# Tuning a Minibinder Against Glutathione Synthase

Target, from Chryseobacterium glutathione synthase: MLNRNFTKAEFILNNENQYQLEFSIKEIGQGSNLTVERKNENGEYETIQAMITRLNDQIFIKWSEPFDGRLIFEK

Starting minibinder, 76 residues: SNVTIEEIERLLEEVFRIKREVKKASPFLIYLLYESRRMLEEARAKGASAKRKRLLFENLKRIRVVFLRKREEENQ

Predicted complex (target, then binder):
Amino acid sequence: MLNRNFTKAEFILNNENQYQLEFSIKEIGQGSNLTVERKNENGEYETIQAMITRLNDQIFIKWSEPFDGRLIFEK
Amino acid sequence: SNVTIEEIERLLEEVFRIKREVKKASPFLIYLLYESRRMLEEARAKGASAKRKRLLFENLKRIRVVFLRKREEENQ
């Protein structure tokens, strides 16, 4: 299992008013075993049910607000 | 505080300068940057609320973060 940390600053608001992160399939694989964790105020990680979509060679993580967190994945 | 059209324009110009230094930005990241330019043009022509201007400014800052990280990755 691999992880990739991200910060709230990396989210971009899209035309559907959702905040999204973008990862390439080259970076994280096909996304079949992808877990999104949000870092809470105590510095602990919680699994959340973020929307995951795919388009071409990209995987998008979408949420109603930006957050600090990590991606847990297998290549 | 209230963000001016001029401040948004300066930030947009900065992000476009950074974009020129990035070779492999995703098509969607580039689309969002051009959409931000379109939104600025609309705001200049028709006016925009302070809230709408702040949202545009904040989102441009987020786009800048992503372009800067791409540039850093390519310079590794």
């Amino acid at each position: 299992m691999l992880n990739r940390n991200f910060t709230k600053a990396e989210f971009i608001l899209n035309n559907e008013n959702q905040y999204q992160l973008e990862f390439s399939i080259k970076e994280i694989g096909q996304g079949s075993n992808l877990t999104v964790e949000r870092k809470n105020e105590n510095g602990e990680y919680e699994t959340i049910q973020a929307m995951i979509t795919r388009l071409n060679d990209q995987i998008f993580i979408k949420w109603s607000e930006p957050f600090d967190g990590r991606l847990i994945f297998e290549k | 505080s209230n963000v001016t059209i001029e401040e948004i324009e300066r930030l947009l110009e900065e992000v476009f300068r950074i974009k020129r230094e990035v070779k492999k930005a995703s098509p969607f990241l580039i689309y969002l940057l051009y959409e931000s330019r379109r939104m600025l043009e609309e705001a200049r022509a028709k006016g925009a609320s302070a809230k709408r201007k702040r949202l545009l400014f904040e989102n441009l800052k987020r786009i800048r973060v992503v372009f800067l990280r791409k540039r850093e990755e390519e310079n590794q």

The site includes target residues Lys8 to Asn15 and strand residues such as Gln20, Glu22 and Phe60. The binder meets it with helices 2 and 3 and the loop before helix 2.

All structures and outcomes here are computational predictions, plausible but not measured by experiment. Each step alters the template, meaning the best design so far.

## Step 1

How does K24E/Y34E compare with the starting design?

Result: It scores above the start and becomes the template. Neither original residue holds a steady target contact. In the binder's loop, Glu24 now grazes target Lys26, while Glu34 on helix 2 stays free. A better charge match may help, but neither substitution is tested alone.

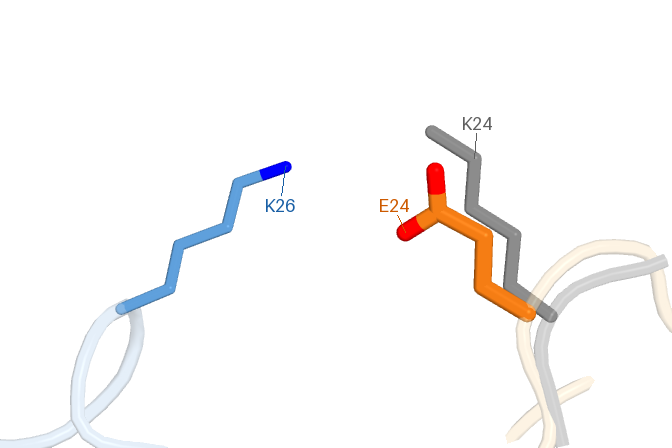
K24E beside target Lys26, with the old side chain gray, the new one orange and the target blue. Only one of the repeated predictions is pictured each time, with dashes for its possible hydrogen bonds; some don't hold up in repeat predictions, and the text doesn't count them.

## Step 2

What does R62L/R69K do on helix 3?

Result: The variant scores far below the template and cannot be placed reliably. In the template, binder Arg62 hydrogen-bonds to the backbone of target Lys8 and Phe11, and binder Arg69 forms a salt bridge with target Glu10. Lysine keeps the charge, but leucine's side chain cannot hydrogen-bond, making it the likelier cause.

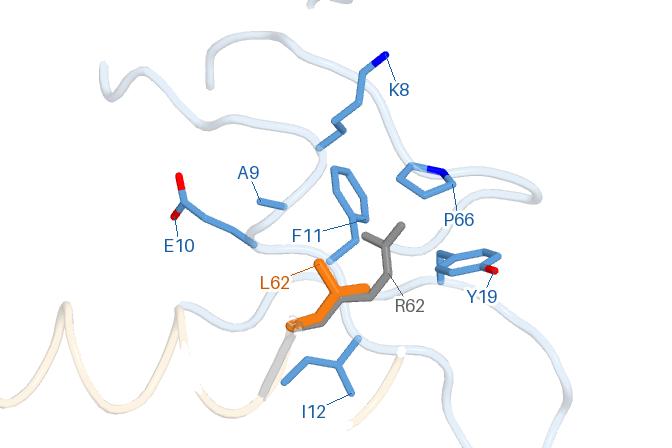
R62L, overlaid on the template's pose, among target Lys8 to Ile12, Tyr19 and Pro66.

## Step 3

How does I63L, on helix 3, fare?

Result: It scores far below the template. Both isomers rest against target Ile12, but binder Arg62 loses target Tyr19, while binder Leu29 and Arg69 gain contacts with target Glu22 and Arg4, respectively. Leucine's different branching may shift the fit.

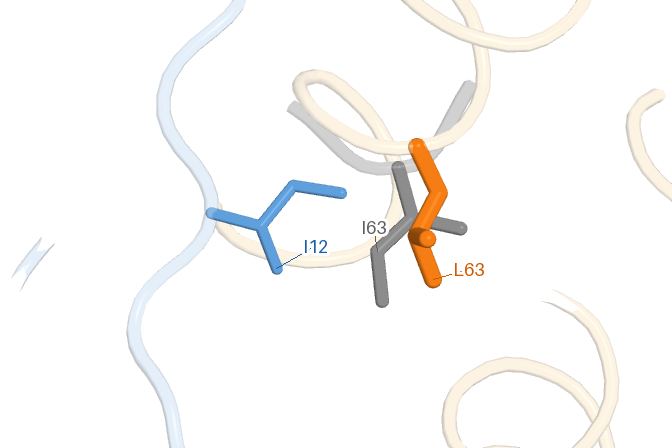
I63L next to target Ile12.

## Step 4

What follows from Y31F/M39K on helix 2?

Result: This pair scores above the template and is carried forward. Removing the hydroxyl of binder Tyr31 removes a hydrogen bond to target Asn15, which Phe31 and the new Lys39 only brush. Binder Met39 has no lasting contact to lose. These contacts do not explain the gain.

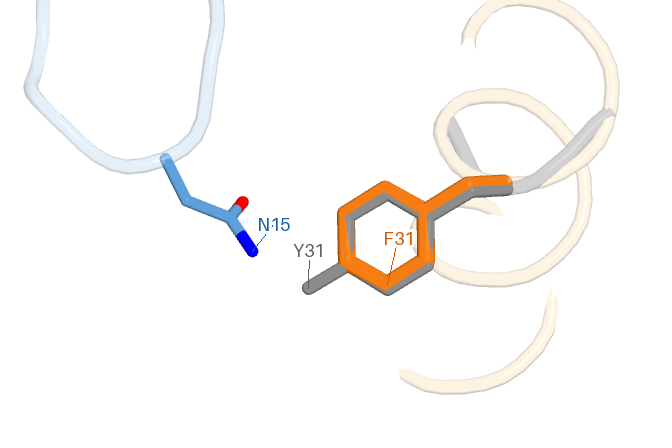
Y31F next to target Asn15.

## Step 5

Where does S26D/I63R land?

Result: It scores far below the template, with no dependable pose. Binder Ser26, in the loop, normally hydrogen-bonds to target Glu22, which aspartate would probably repel. Arginine, meanwhile, brings charge to where binder Ile63 meets the nonpolar target Ile12. Either could be responsible.

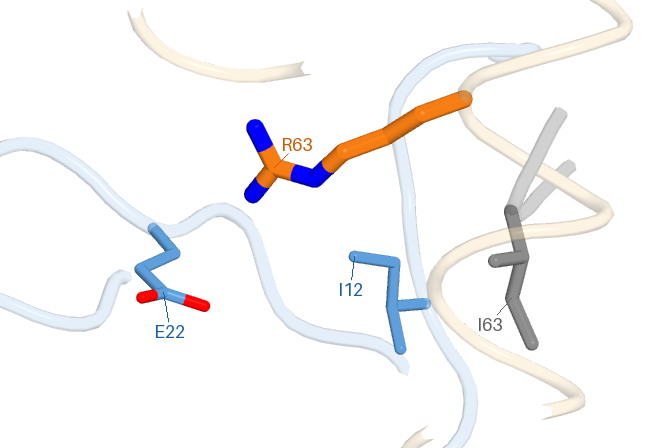
I63R with target Ile12 and Glu22.

## Step 6

What is the effect of L29H/V66Q?

Result: The design scores far below the template, and its placement is uncertain. In the template, binder Leu29 on helix 2 skims target Ile12 and Glu22, while Val66 on helix 3 lies against target Glu10 and Ile12. Polar replacements plausibly spoil the hydrophobic cover over that isoleucine.

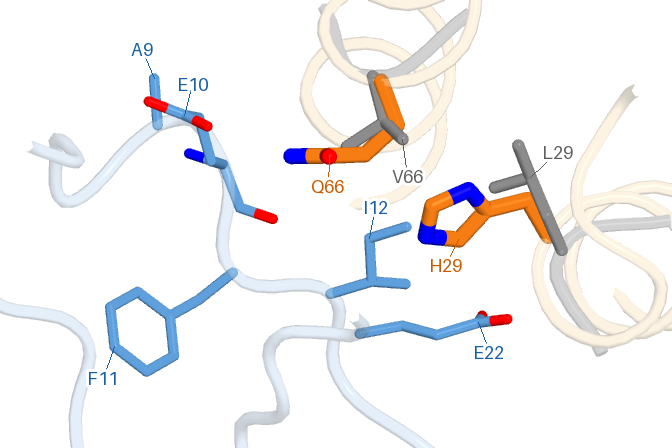
V66Q and L29H, overlaid on the template's pose, with target Ala9 to Ile12 and Glu22.

## Step 7

How does F31N/N59I compare?

Result: It scores below the template. Binder Asn59, on helix 3, hydrogen-bonds to the backbone of target Leu13, which an isoleucine side chain cannot do. Neither new residue keeps a steady contact, and binder Phe28, Leu32 and Arg62 each lose some packing. The missing bond may loosen the wider interface, though F31N could contribute.

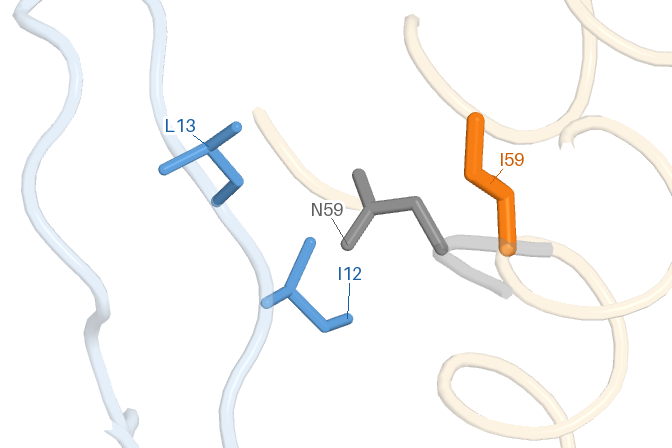
N59I near target Ile12 and Leu13.

## Step 8

What does I63L do in the template that now carries Y31F/M39K?

Result: Again it scores far below the template. Binder Leu63 still meets target Ile12, and binder Phe31 settles against target Asn15, but binder Arg62 once more loses target Tyr19. The repeat suggests that isoleucine's shape helps position the neighboring arginine.

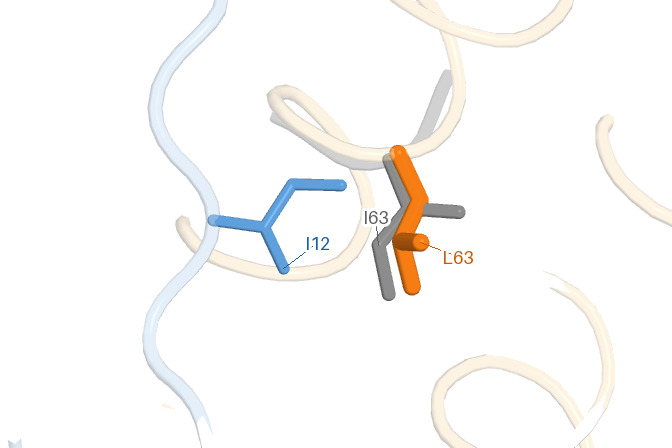
I63L beside target Ile12.

## Step 9

How does R38K, on helix 2, fare?

Result: It scores about level with the template and is not kept. Neither side chain engages the target steadily and both are positive, so the interface presumably sees little difference.

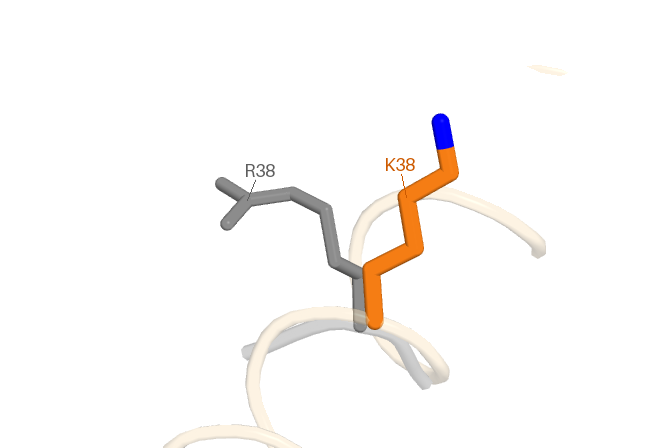
R38K, with no target residue near enough to draw.

## Step 10

What happens with S26Y/E35N?

Result: The pair scores far below the template. Binder Tyr26 lies against target Glu22 and Glu27, trading serine's hydrogen bond to the former for one to the latter. Binder position 35 loses its faint contact with target Asn15. Contacts appear around the loop, but binder Asn59 loses packing with target Leu13, as does Arg62 with target Phe11 and Ile12. The bulky ring may tilt helix 3 away.

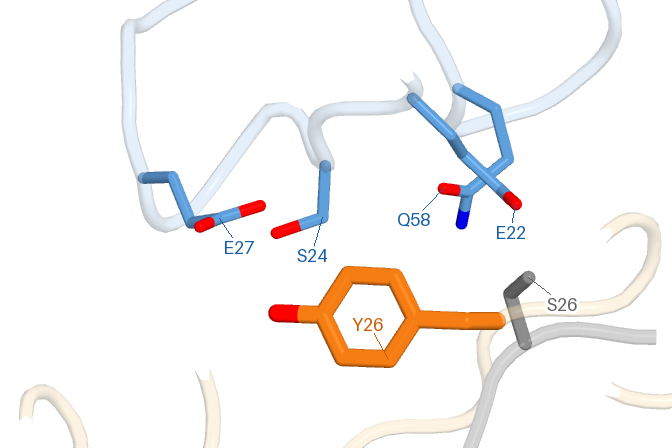
S26Y among target Glu22, Ser24, Glu27 and Gln58.

## Step 11

Where does K39L/R62I land?

Result: It scores far below the template, and the model finds no convincing placement. Binder Lys39 only grazes target Asn15, whereas binder Arg62 bonds to the target backbone and nestles against its Phe11, Ile12, Tyr19 and Pro66. Isoleucine lacks that reach and polar tip, probably the greater loss.

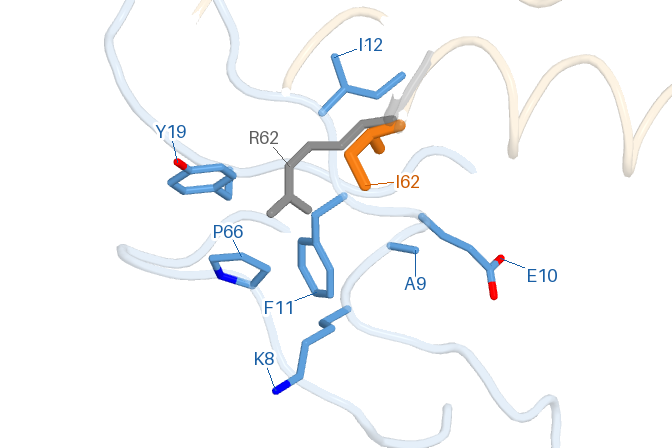
R62I, overlaid on the template's pose, among target Lys8 to Ile12, Tyr19 and Pro66.

## Step 12

What does E35L do on helix 2?

Result: The variant scores roughly even with the template, so Glu35 stays. Leucine sits more closely against target Asn15 than glutamate does, and binder Phe31 also closes in. Nonpolar contact with this polar residue seems to add little.

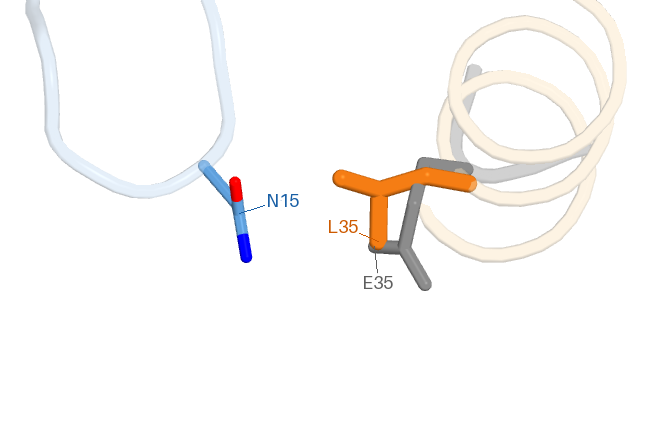
E35L beside target Asn15.

## Step 13

How does L32S, on helix 2, compare?

Result: It scores above the template and replaces it. Binder Leu32 presses against target Ile12, which serine hardly reaches. However, binder Phe28 gains packing with target Ile12 and Glu22, and binder Glu35 now hydrogen-bonds to target Asn15. The smaller side chain may let its neighbors seat better.

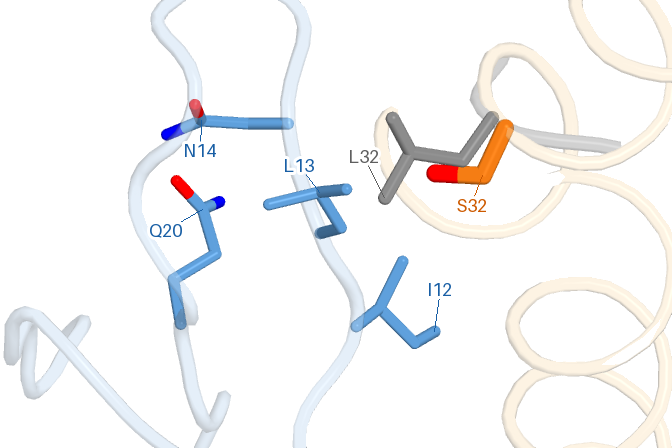
L32S with target Ile12, Leu13, Asn14 and Gln20.

## Step 14

What follows from F28Y/R62H?

Result: This design scores below the template. Binder Tyr28 adds a hydrogen bond to target Gln20 but loses target Ile12. Binder His62 keeps the backbone bond to target Phe11 and meets Ala9, yet gives up target Lys8, Ile12, Tyr19 and Pro66. Binder Glu35 also loses its hydrogen bond. Histidine may be too short, though its effect is not isolated.

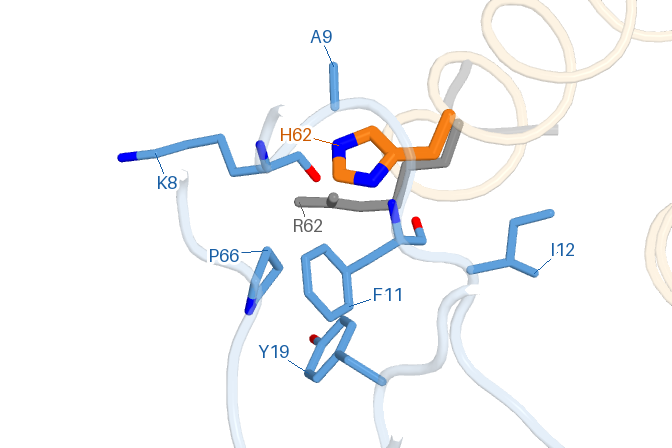
R62H among target Lys8, Ala9, Phe11, Ile12, Tyr19 and Pro66.

## Step 15

What is the effect of S26Y/N59F?

Result: It scores far below the template, without a trustworthy pose. Aromatic rings replace the small binder side chains that hydrogen-bond to target Glu22 and the Leu13 backbone. Crowding and lost bonds are both plausible causes.

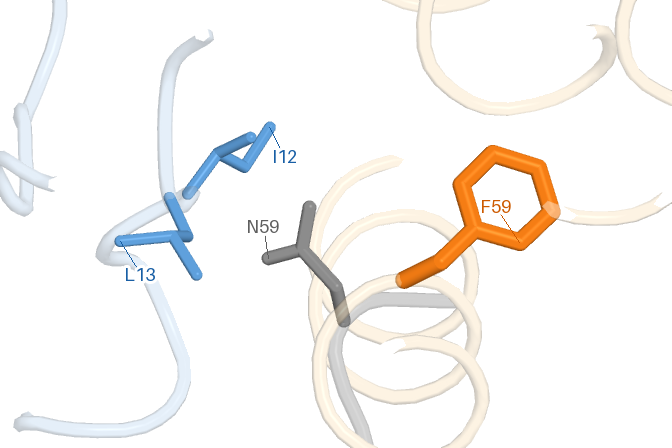
N59F, overlaid on the template's pose, near target Ile12 and Leu13.

## Step 16

How does R62N/V66A fare?

Result: The pair scores far below the template. Binder Asn62 touches target Ala9 and bonds to the Phe11 backbone, but loses arginine's other contacts. Binder Ala66 leaves target Glu10 and scarcely reaches Ile12. Although binder Phe31 gains packing with target Asn15, binder Glu35 loses its bond there and Val65 leaves target Ala9. The shorter side chains probably underfill the site.

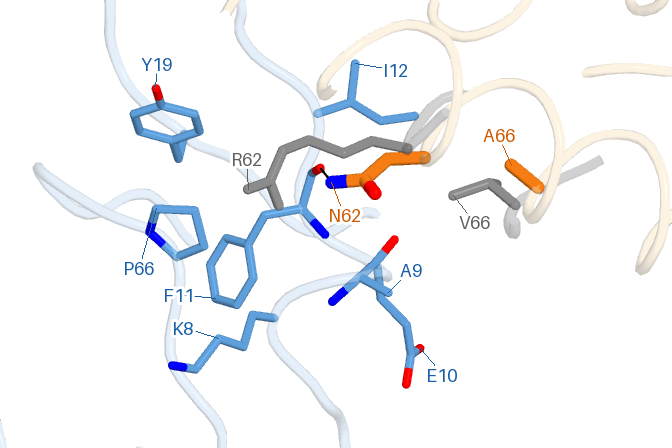
R62N and V66A with target Lys8 to Ile12, Tyr19 and Pro66.

## The final design

The best design, from step 13, carries K24E/Y31F/L32S/Y34E/M39K. It scores far above the start, and its interface is predicted with confidence.

Final sequence: SNVTIEEIERLLEEVFRIKREVKEASPFLIFSLEESRRKLEEARAKGASAKRKRLLFENLKRIRVVFLRKREEENQ

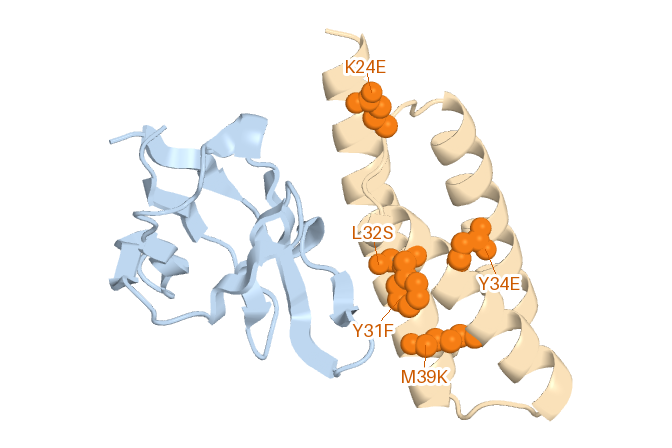
The final complex, with the target pale blue, the binder pale orange and the substituted side chains as orange spheres.

## What this target wants

The predictions favor keeping the contact face of helix 3. Binder Arg62 offers a long side chain that both packs and hydrogen-bonds to the target backbone, and every variant replacing it scores lower, though always alongside another substitution. Around it, they favor a small amide at 59 for the target Leu13 backbone, isoleucine at 63 and valines at 65 and 66 over target Ala9, Glu10 and Ile12, and positive Arg69 opposite target Glu10.

Elsewhere on the binder, they favor small, polar Ser26 facing target Glu22, aromatic Phe28 against target Ile12, Gln20, Glu22 and Phe60, and serine over leucine at 32. Binder Glu35 bonds to target Asn15, although leucine scores similarly in an earlier template.

The modelled outcomes argue against leucine at binder position 63. Less directly, paired substitutions warn against shortening Arg62, placing bulk or negative charge at 26, putting hydrophobic residues at 59, and introducing polar side chains at 63 or 66.